Researcher: The target is a DUF1795 domain-containing protein from Chitinophagaceae.

Target sequence: MKKIISKAGYYELMIPDEWTFEQEGNIISVFRENDASEALQISSFAVSKDYEMDLRQELAEYMTEKITKRIEDVEKDIVVNGSVAFIRLIDAEAYREYRMMFEKSVLLLITWNGNYQDAAADQHQLSAITNSIRISGVH

Starting minibinder: MDEFDLDDDDDLDDYFFRDFLEMVEYFIKKLASEEGLSEEEIEAMIEEFRQQTKGTRRRIKRRKKAKRKKRRRR

Folding the sequences together gives this model.
Amino acid sequence: MKKIISKAGYYELMIPDEWTFEQEGNIISVFRENDASEALQISSFAVSKDYEMDLRQELAEYMTEKITKRIEDVEKDIVVNGSVAFIRLIDAEAYREYRMMFEKSVLLLITWNGNYQDAAADQHQLSAITNSIRISGVH
Amino acid sequence: MDEFDLDDDDDLDDYFFRDFLEMVEYFIKKLASEEGLSEEEIEAMIEEFRQQTKGTRRRIKRRKKAKRKKRRRR
């Protein structure tokens, strides 16, 4: 695996050697060089030091605007673990994951999109990438 | 739901990046509003963000064309 440090220095992650990345502005895009059927994309924001965020609620509110479901139904599908919240929308042809991380006054917005077959085959590598993300903070 | 038509590879990559940008723009607006920025300031931030992403979109489309035949075997 190889290390990527965001341009502003707010976070870092590890990707498999056969994967590649592109960095433009505050966006990092991660994808397999010879396969454009899926992509992981990350954006970062620094917030004021006193800002507090309820990741479950924030993600639920966004998802409620994005899909036609009640917020109570969306909240049940959100997984929260420490400073991370995510939801997966999986159907017969598509995999979509929406993930938020908030730590040290840095918010990360992360999406994973792809067809279902490739996402299922790559699940171990995907978990390794997302589990490798470390927020360094603003300073 | 028409965004799941996989017969057109250009549409697929465009949907992936648009889906990401939709989330990012939503939170730019929300965070800026909570920080007390005016609607004018928020619109300027969104436009600046959109300009920053144009290069990425062009590069993805160029790469997709180059790799299209190899992917169909999977």

Every structure and binding effect discussed here is predicted by computation, not measured.

Round 1 makes D9S and F16Y in the binder. Asp9 has no steady contact, while Phe16, in the first helix, rests against target Ser37, Glu38, Asn113 and Gly114. Is binding predicted to rise, fall or hold?

Modeller: It holds, so the starting design remains the incumbent. Ser9 stays free. Tyr16 keeps those neighbours and hydrogen-bonds to the backbone of target Ser37, with no evident benefit.

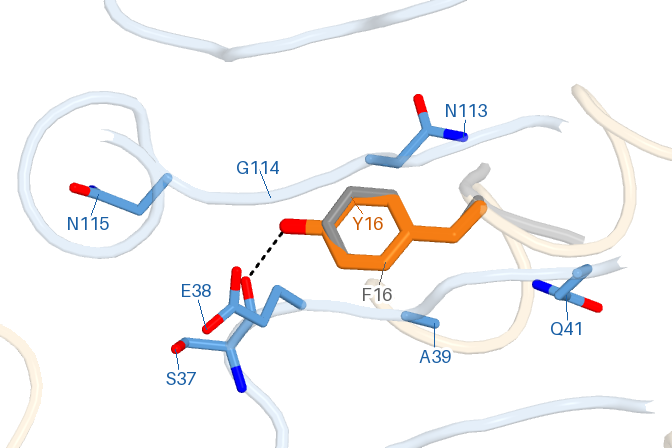
F16Y beside target Ser37, Glu38 and Asn113, with the old side chain gray, the new one orange and target residues blue. Here and below, any dashes link polar atoms that lie close in one sampled model; the text goes by what most predictions agree on, which may be fewer bonds.

Researcher: Lys67, in the binder's second helix, touches target Asn34. Does K67R favour or disfavour the modelled complex?

Modeller: Neither, so it is dropped. Arg67 touches target Ala36 instead, and probably serves equally well because it too is long and positive.

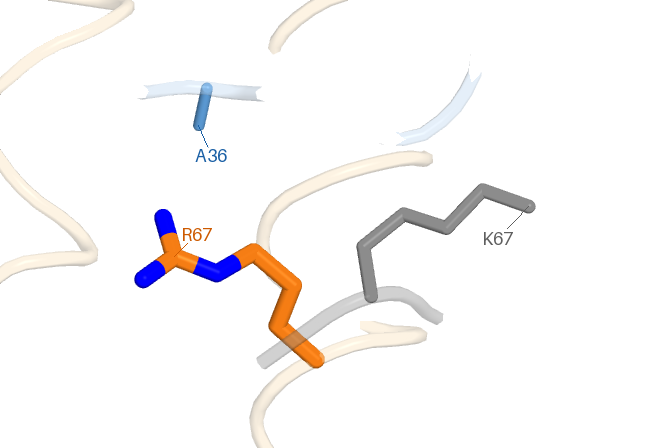
K67R near target Ala36, with the old binder laid onto the new pose.

Researcher: Val24 contacts target Ser43, Phe45 and Leu109, and Phe27 contacts target Glu58, Tyr62, Met100 and Leu109. Can V24N with F27K out-bind the incumbent in the predictions?

Modeller: No, it falls far short. Asn24 hydrogen-bonds to target Ser43, and Lys27 forms a salt bridge with target Glu58 but loses Tyr62. Putting polar groups on this largely hydrophobic patch probably costs more than those bonds repay, though the blame cannot be divided.

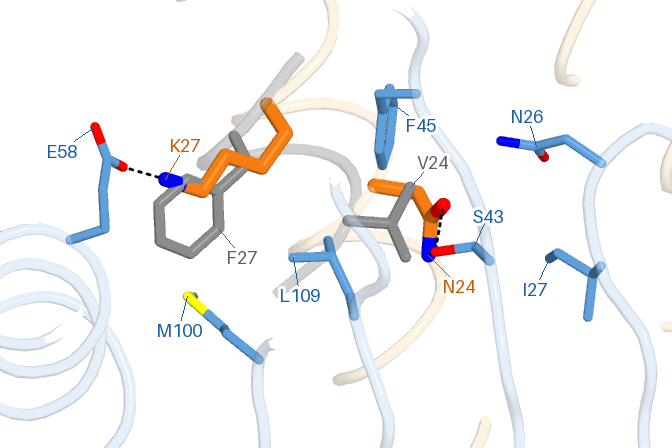
V24N and F27K against target Ser43, Phe45, Glu58, Met100 and Leu109.

Researcher: F4Y and I60T change a loop residue and a second-helix residue, neither in steady contact with the target. What happens to predicted binding?

Modeller: It is preserved, and neither is kept. The replacements make no steady contact either, which probably explains the tie.

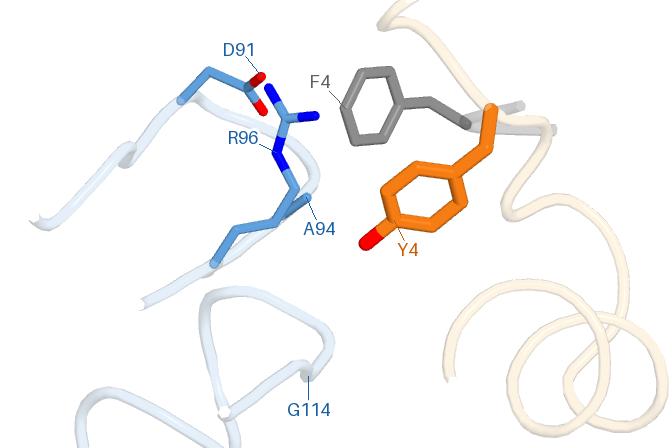
F4Y with target Asp91, Ala94, Arg96 and Gly114.

Researcher: Phe20 lies on target Ile27, Gln41, Ile42, Ser43 and Thr111, and Leu31 on target Phe45, Val47 and Tyr51. Is complex formation predicted to be favoured by F20V with L31F?

Modeller: It is disfavoured. Phe31 additionally reaches target Met53 and Leu107, but Val20 retains only Ile27 and Gln41. The smaller valine may leave a gap on the target's strands, though the ring at 31 could also contribute.

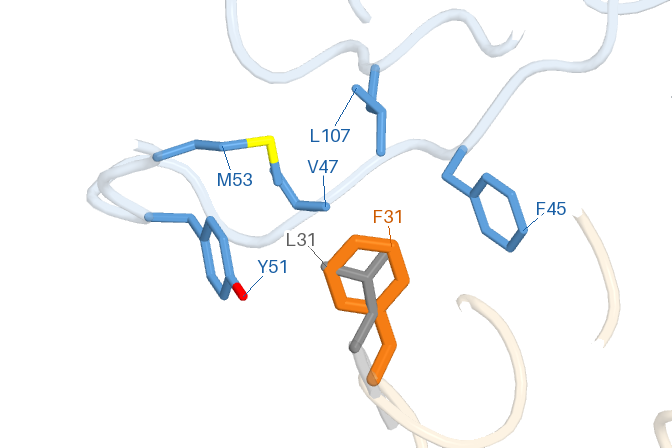
L31F among target Phe45, Val47, Tyr51, Met53 and Leu107.

Researcher: Loop residue Asp13 touches target Ala36. Is D13F expected to out-bind the incumbent?

Modeller: No, it ties and is set aside. Phe13 touches target Ala39, while binder Glu22 loses its salt bridge to target Lys66, so gains and losses may cancel.

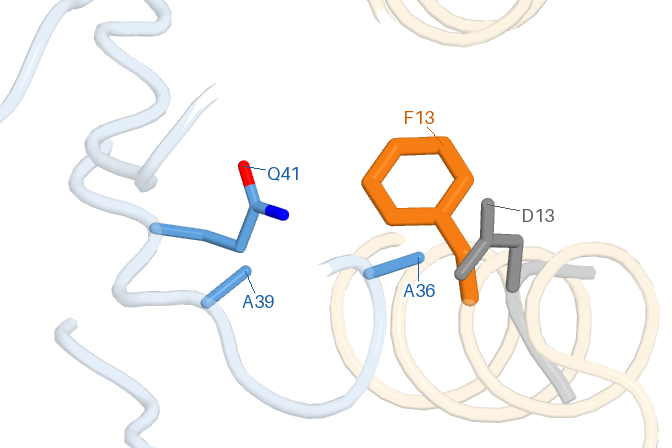
D13F near target Ala36, Ala39 and Gln41.

Researcher: Thr53, in the second helix, only grazes target Ile27. Does T53L raise, lower or preserve predicted binding?

Modeller: It raises it, and this variant becomes the incumbent. Leu53 sits against target Ile27, and neighbouring binder Gln52 now meets target Gly25. Leucine is longer than threonine and wholly nonpolar, so it probably covers the isoleucine better.

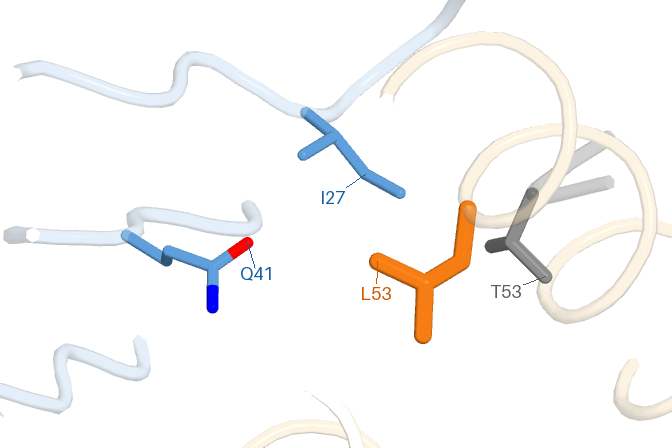
T53L beside target Ile27 and Gln41.

Researcher: F27N alone replaces the ring lying on target Glu58, Tyr62, Met100 and Leu109. Does that favour or disfavour the computed complex?

Modeller: It strongly disfavours it. The binder can no longer be placed reliably, so new contacts cannot be described. Together with the lysine variant, this suggests that position 27 needs a large hydrophobic side chain.

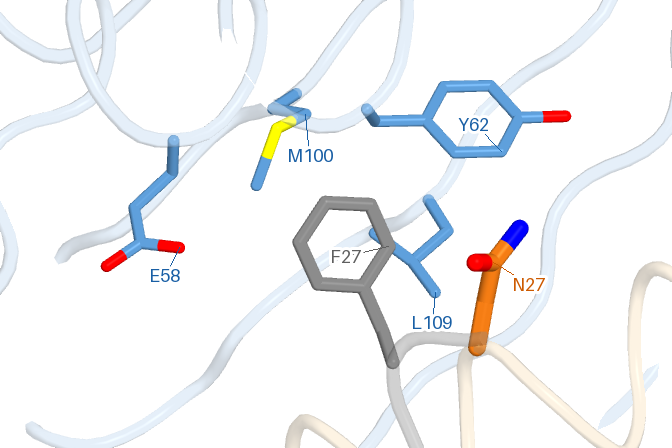
F27N laid onto the earlier design's pose, with target Glu58, Tyr62, Met100 and Leu109.

Researcher: Met23 nestles against target Tyr62, Tyr98, Met100 and Leu109, while Arg71 has no steady partner. Can M23L with R71K beat the incumbent's predicted binding?

Modeller: No, it ties, and both are dropped. Leu23 loses target Met100 but keeps the rest, including a backbone hydrogen bond to Tyr62, and Lys71 stays free. A similarly sized hydrophobic residue seems sufficient at 23.

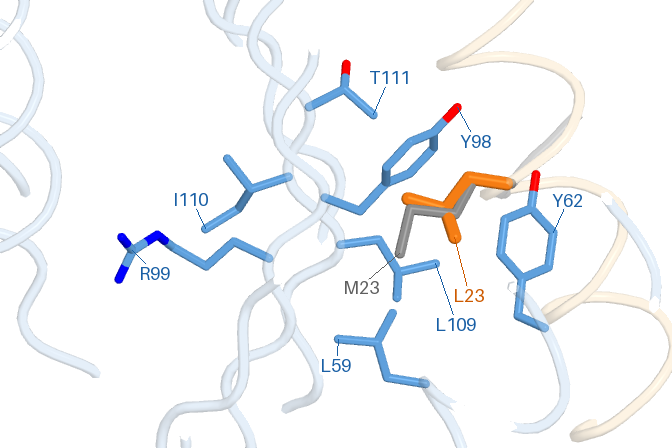
M23L among target Tyr62, Tyr98 and Leu109.

Researcher: Ala66, in the second helix, makes no lasting target contact. Which way does A66E move predicted binding?

Modeller: It stays level, and the incumbent stands. Glu66 finds no partner either, so its charge probably matters little.

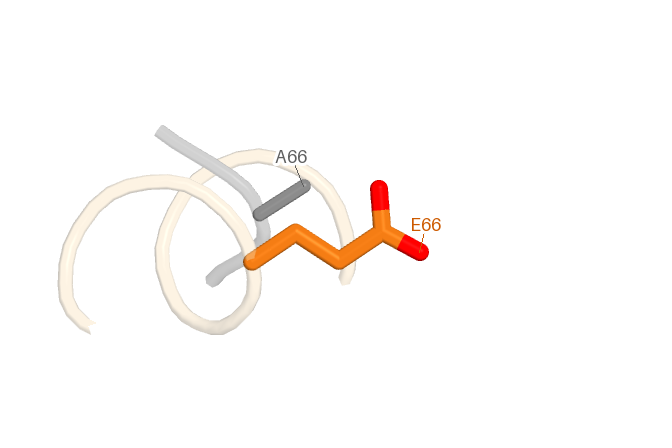
A66E, with no target residue close enough to draw.

Researcher: In the incumbent, Phe16 touches target Ala39 and Asn113. Is the modelled complex favoured or disfavoured by F16H?

Modeller: It is essentially unaffected, so phenylalanine stays. His16 touches target Glu38 and Asn113. This fairly polar site appears to accept different rings.

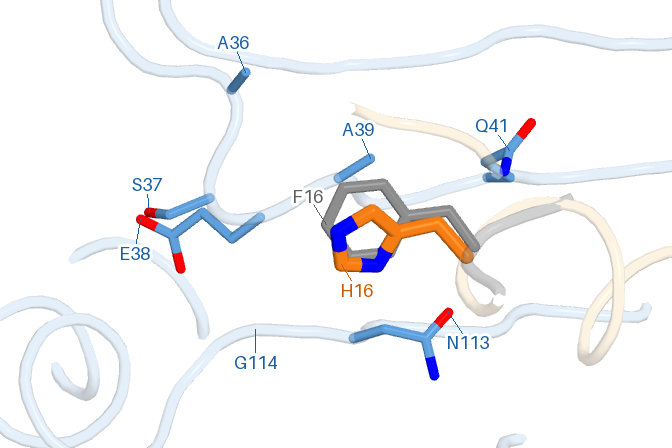
F16H near target Glu38, Ala39 and Asn113.

Researcher: Glu22 forms a salt bridge with target Lys66, and Leu31 now touches only target Tyr51. Is E22M with L31M predicted to out-bind the incumbent?

Modeller: No, it ties and is not adopted. Met31 adds target Phe45 and Leu107. Met22 lies against target Lys66, which loses its salt bridges to binder positions 19 and 22. Extra packing may offset the lost charge pairs.

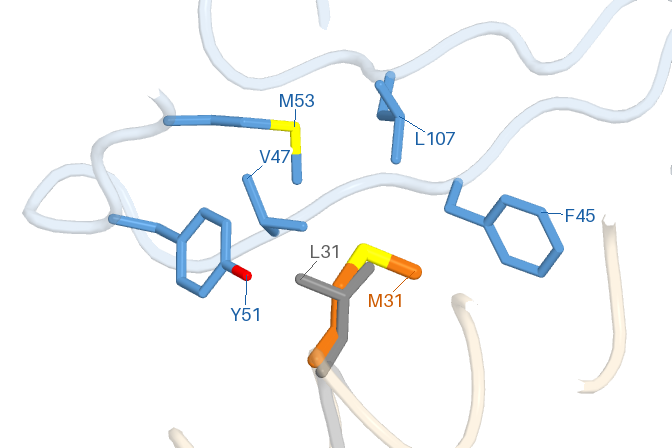
L31M among target Phe45, Tyr51 and Leu107.

Researcher: F20H and L31I replace the ring on target Ile27, Gln41, Ile42, Ser43 and Thr111, and the leucine on target Tyr51. Does predicted binding rise, fall or hold?

Modeller: It rises, and the new incumbent carries both alongside T53L. His20 gives up target Ile27 but keeps a ring on the strands and hydrogen-bonds to Ser43 and Thr111. Ile31 reaches target Phe45, Tyr51 and Met53. Histidine plausibly suits those hydroxyl groups and isoleucine the hydrophobic cluster, but neither is tested alone.

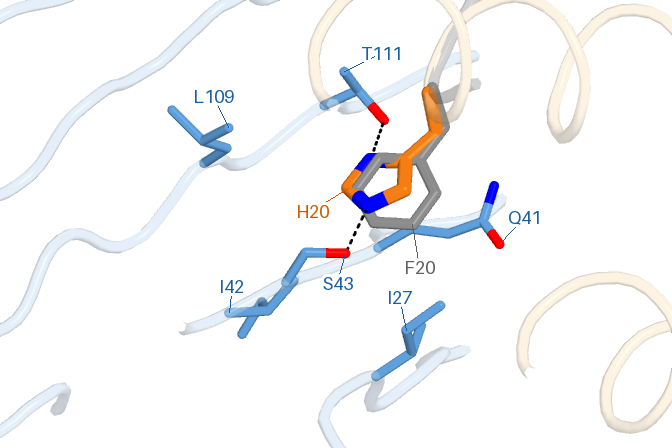
F20H against target Gln41, Ile42, Ser43 and Thr111.

Researcher: Lys69, near the binder's C-terminus, has no steady target contact. Does K69R favour the predicted complex?

Modeller: It makes no real difference and is dropped. Arg69 keeps the charge and likewise engages nothing.

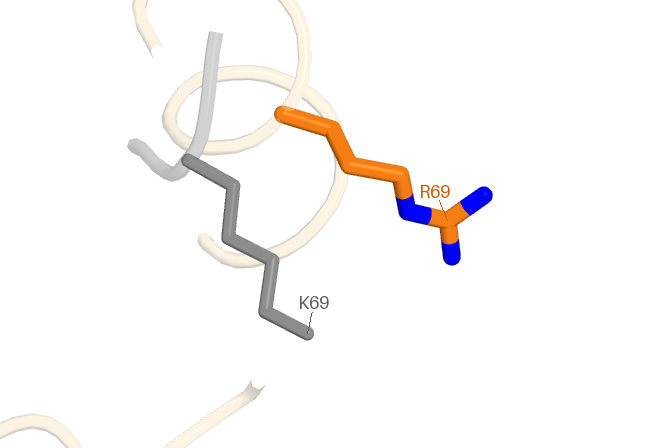
K69R with the old binder laid onto the new pose and no target residue close enough to draw.

Researcher: Phe17, in the first helix, leans on target Gln41. Can F17L out-bind the incumbent in the model?

Modeller: No, it ties, so Phe17 stays. Leu17 makes the same contact, suggesting that an aromatic ring is unnecessary here.

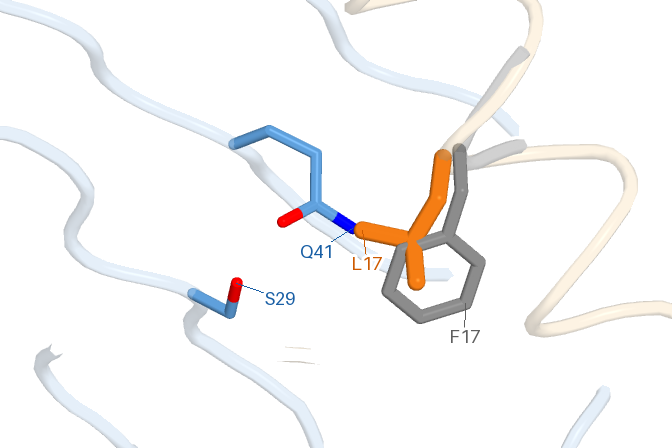
F17L near target Ser29 and Gln41.

Researcher: Asp13 now lacks a steady contact, and Glu34 hydrogen-bonds to target Tyr51. Do D13F and E34K raise, lower or preserve predicted binding?

Modeller: They preserve it, and neither is kept. Phe13 meets target Phe31 and Ala36, but binder Leu12 lets go of both, so one contact may simply replace another. Lys34 rests on target Tyr51 and forms a salt bridge with Glu58.

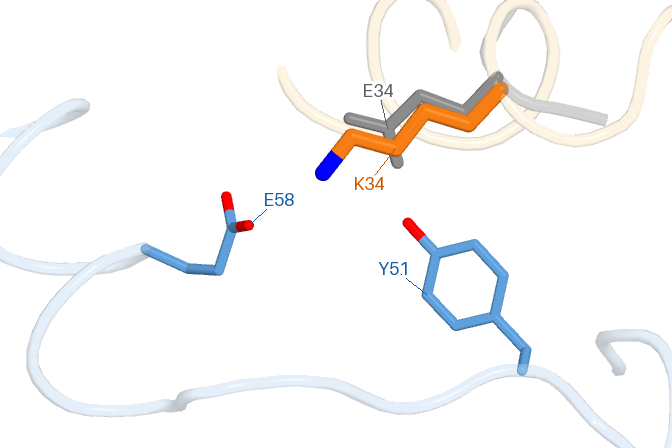
E34K, from the double mutant, with target Tyr51 and Glu58.

Researcher: Does E34K alone, replacing that hydrogen-bond partner of target Tyr51, favour or disfavour the computed complex?

Modeller: Neither, and Glu34 stays. Lys34 again touches target Tyr51 and pairs with Glu58. The salt bridge may only compensate for the lost hydrogen bond.

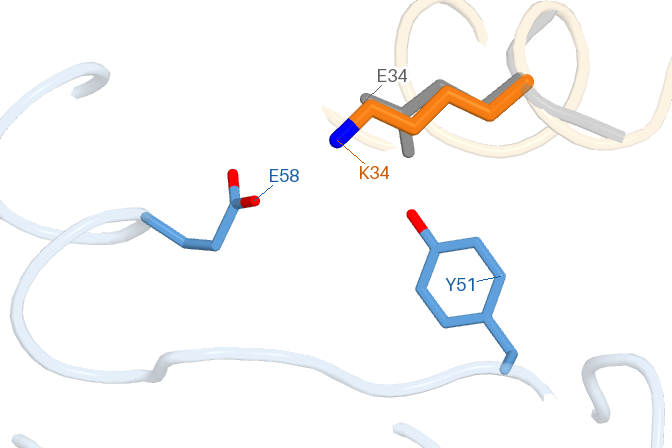
E34K alone with target Tyr51 and Glu58.

Researcher: Leu53 covers target Ile27, while Arg59 forms salt bridges with target Glu22 and Glu24 and bonds to the backbone of Gln23. Is L53Y with R59Q expected to out-bind the incumbent?

Modeller: No, it falls short. Tyr53 hardly reaches target Ile27, and Gln59 has only a hydrogen bond to target Glu24. Poorer packing, the loss of positive charge beside an acidic strand, or both could be responsible.

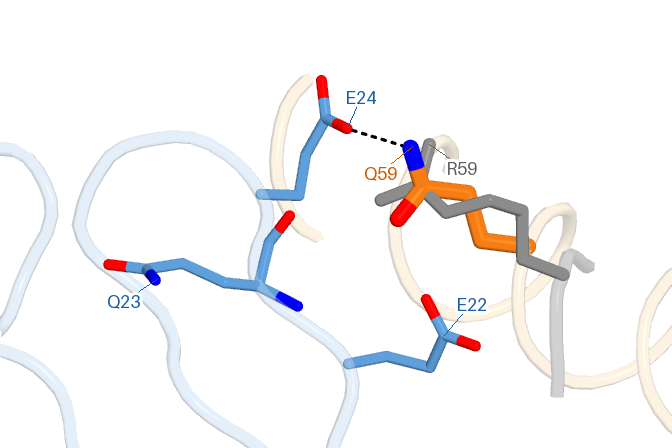
R59Q facing target Glu22, Gln23 and Glu24.

Researcher: Phe16 now contacts target Ser37, Glu38, Ala39, Gln41 and Asn113, while Arg18 has no steady partner. What do F16Y and R18L do to predicted binding?

Modeller: They leave it about the same and are dropped. Tyr16 hydrogen-bonds to the backbone of target Ala36, and Leu18 stays free. As in round 1, the added hydroxyl brings no apparent advantage.

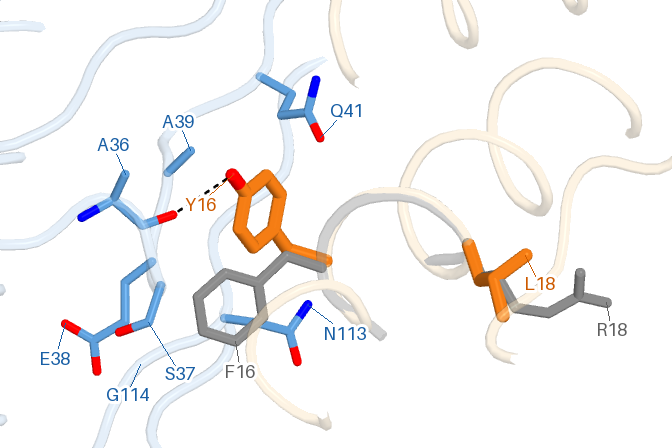
F16Y and R18L, with target Ala36, Ser37, Glu38 and Asn113.

Researcher: Which design is best overall?

Modeller: The round 13 design, carrying F20H, L31I and T53L. It is predicted to bind better than the start, and its interface is modelled with confidence.

Final sequence: MDEFDLDDDDDLDDYFFRDHLEMVEYFIKKIASEEGLSEEEIEAMIEEFRQQLKGTRRRIKRRKKAKRKKRRRR

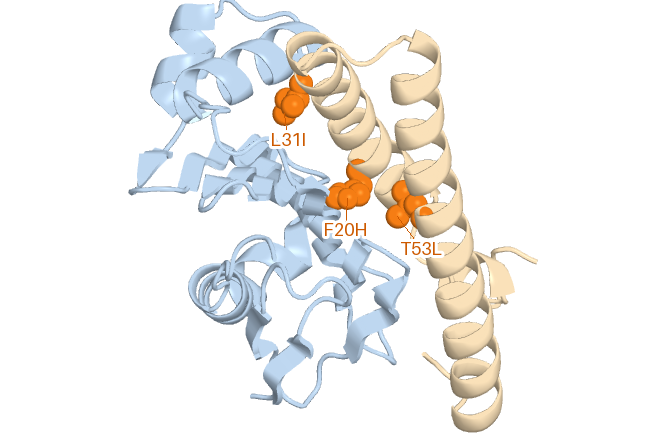
The final complex, with the target pale blue, the binder pale orange and side chains that differ from the start as orange spheres.

Researcher: What does this target want from a binder?

Modeller: The predictions favour a hydrophobic face on the first helix, with phenylalanine at 27 and methionine or leucine at 23 covering target Tyr62 and Leu109. They favour histidine at 20, bonding to target Ser43 and Thr111, together with isoleucine at 31 against target Phe45, Tyr51 and Met53. On the second helix they favour leucine at 53 over target Ile27, and probably arginine at 59 facing target Glu22 and Glu24. Positions 13, 16, 17 and 34 tolerate the substitutions tried, and changes away from the interface bring no predicted gain.

Above all, the predictions argue against a polar replacement for Phe27. They also disfavour the pairs V24N with F27K, F20V with L31F, and L53Y with R59Q. An extra hydrogen bond or salt bridge does not by itself improve predicted binding.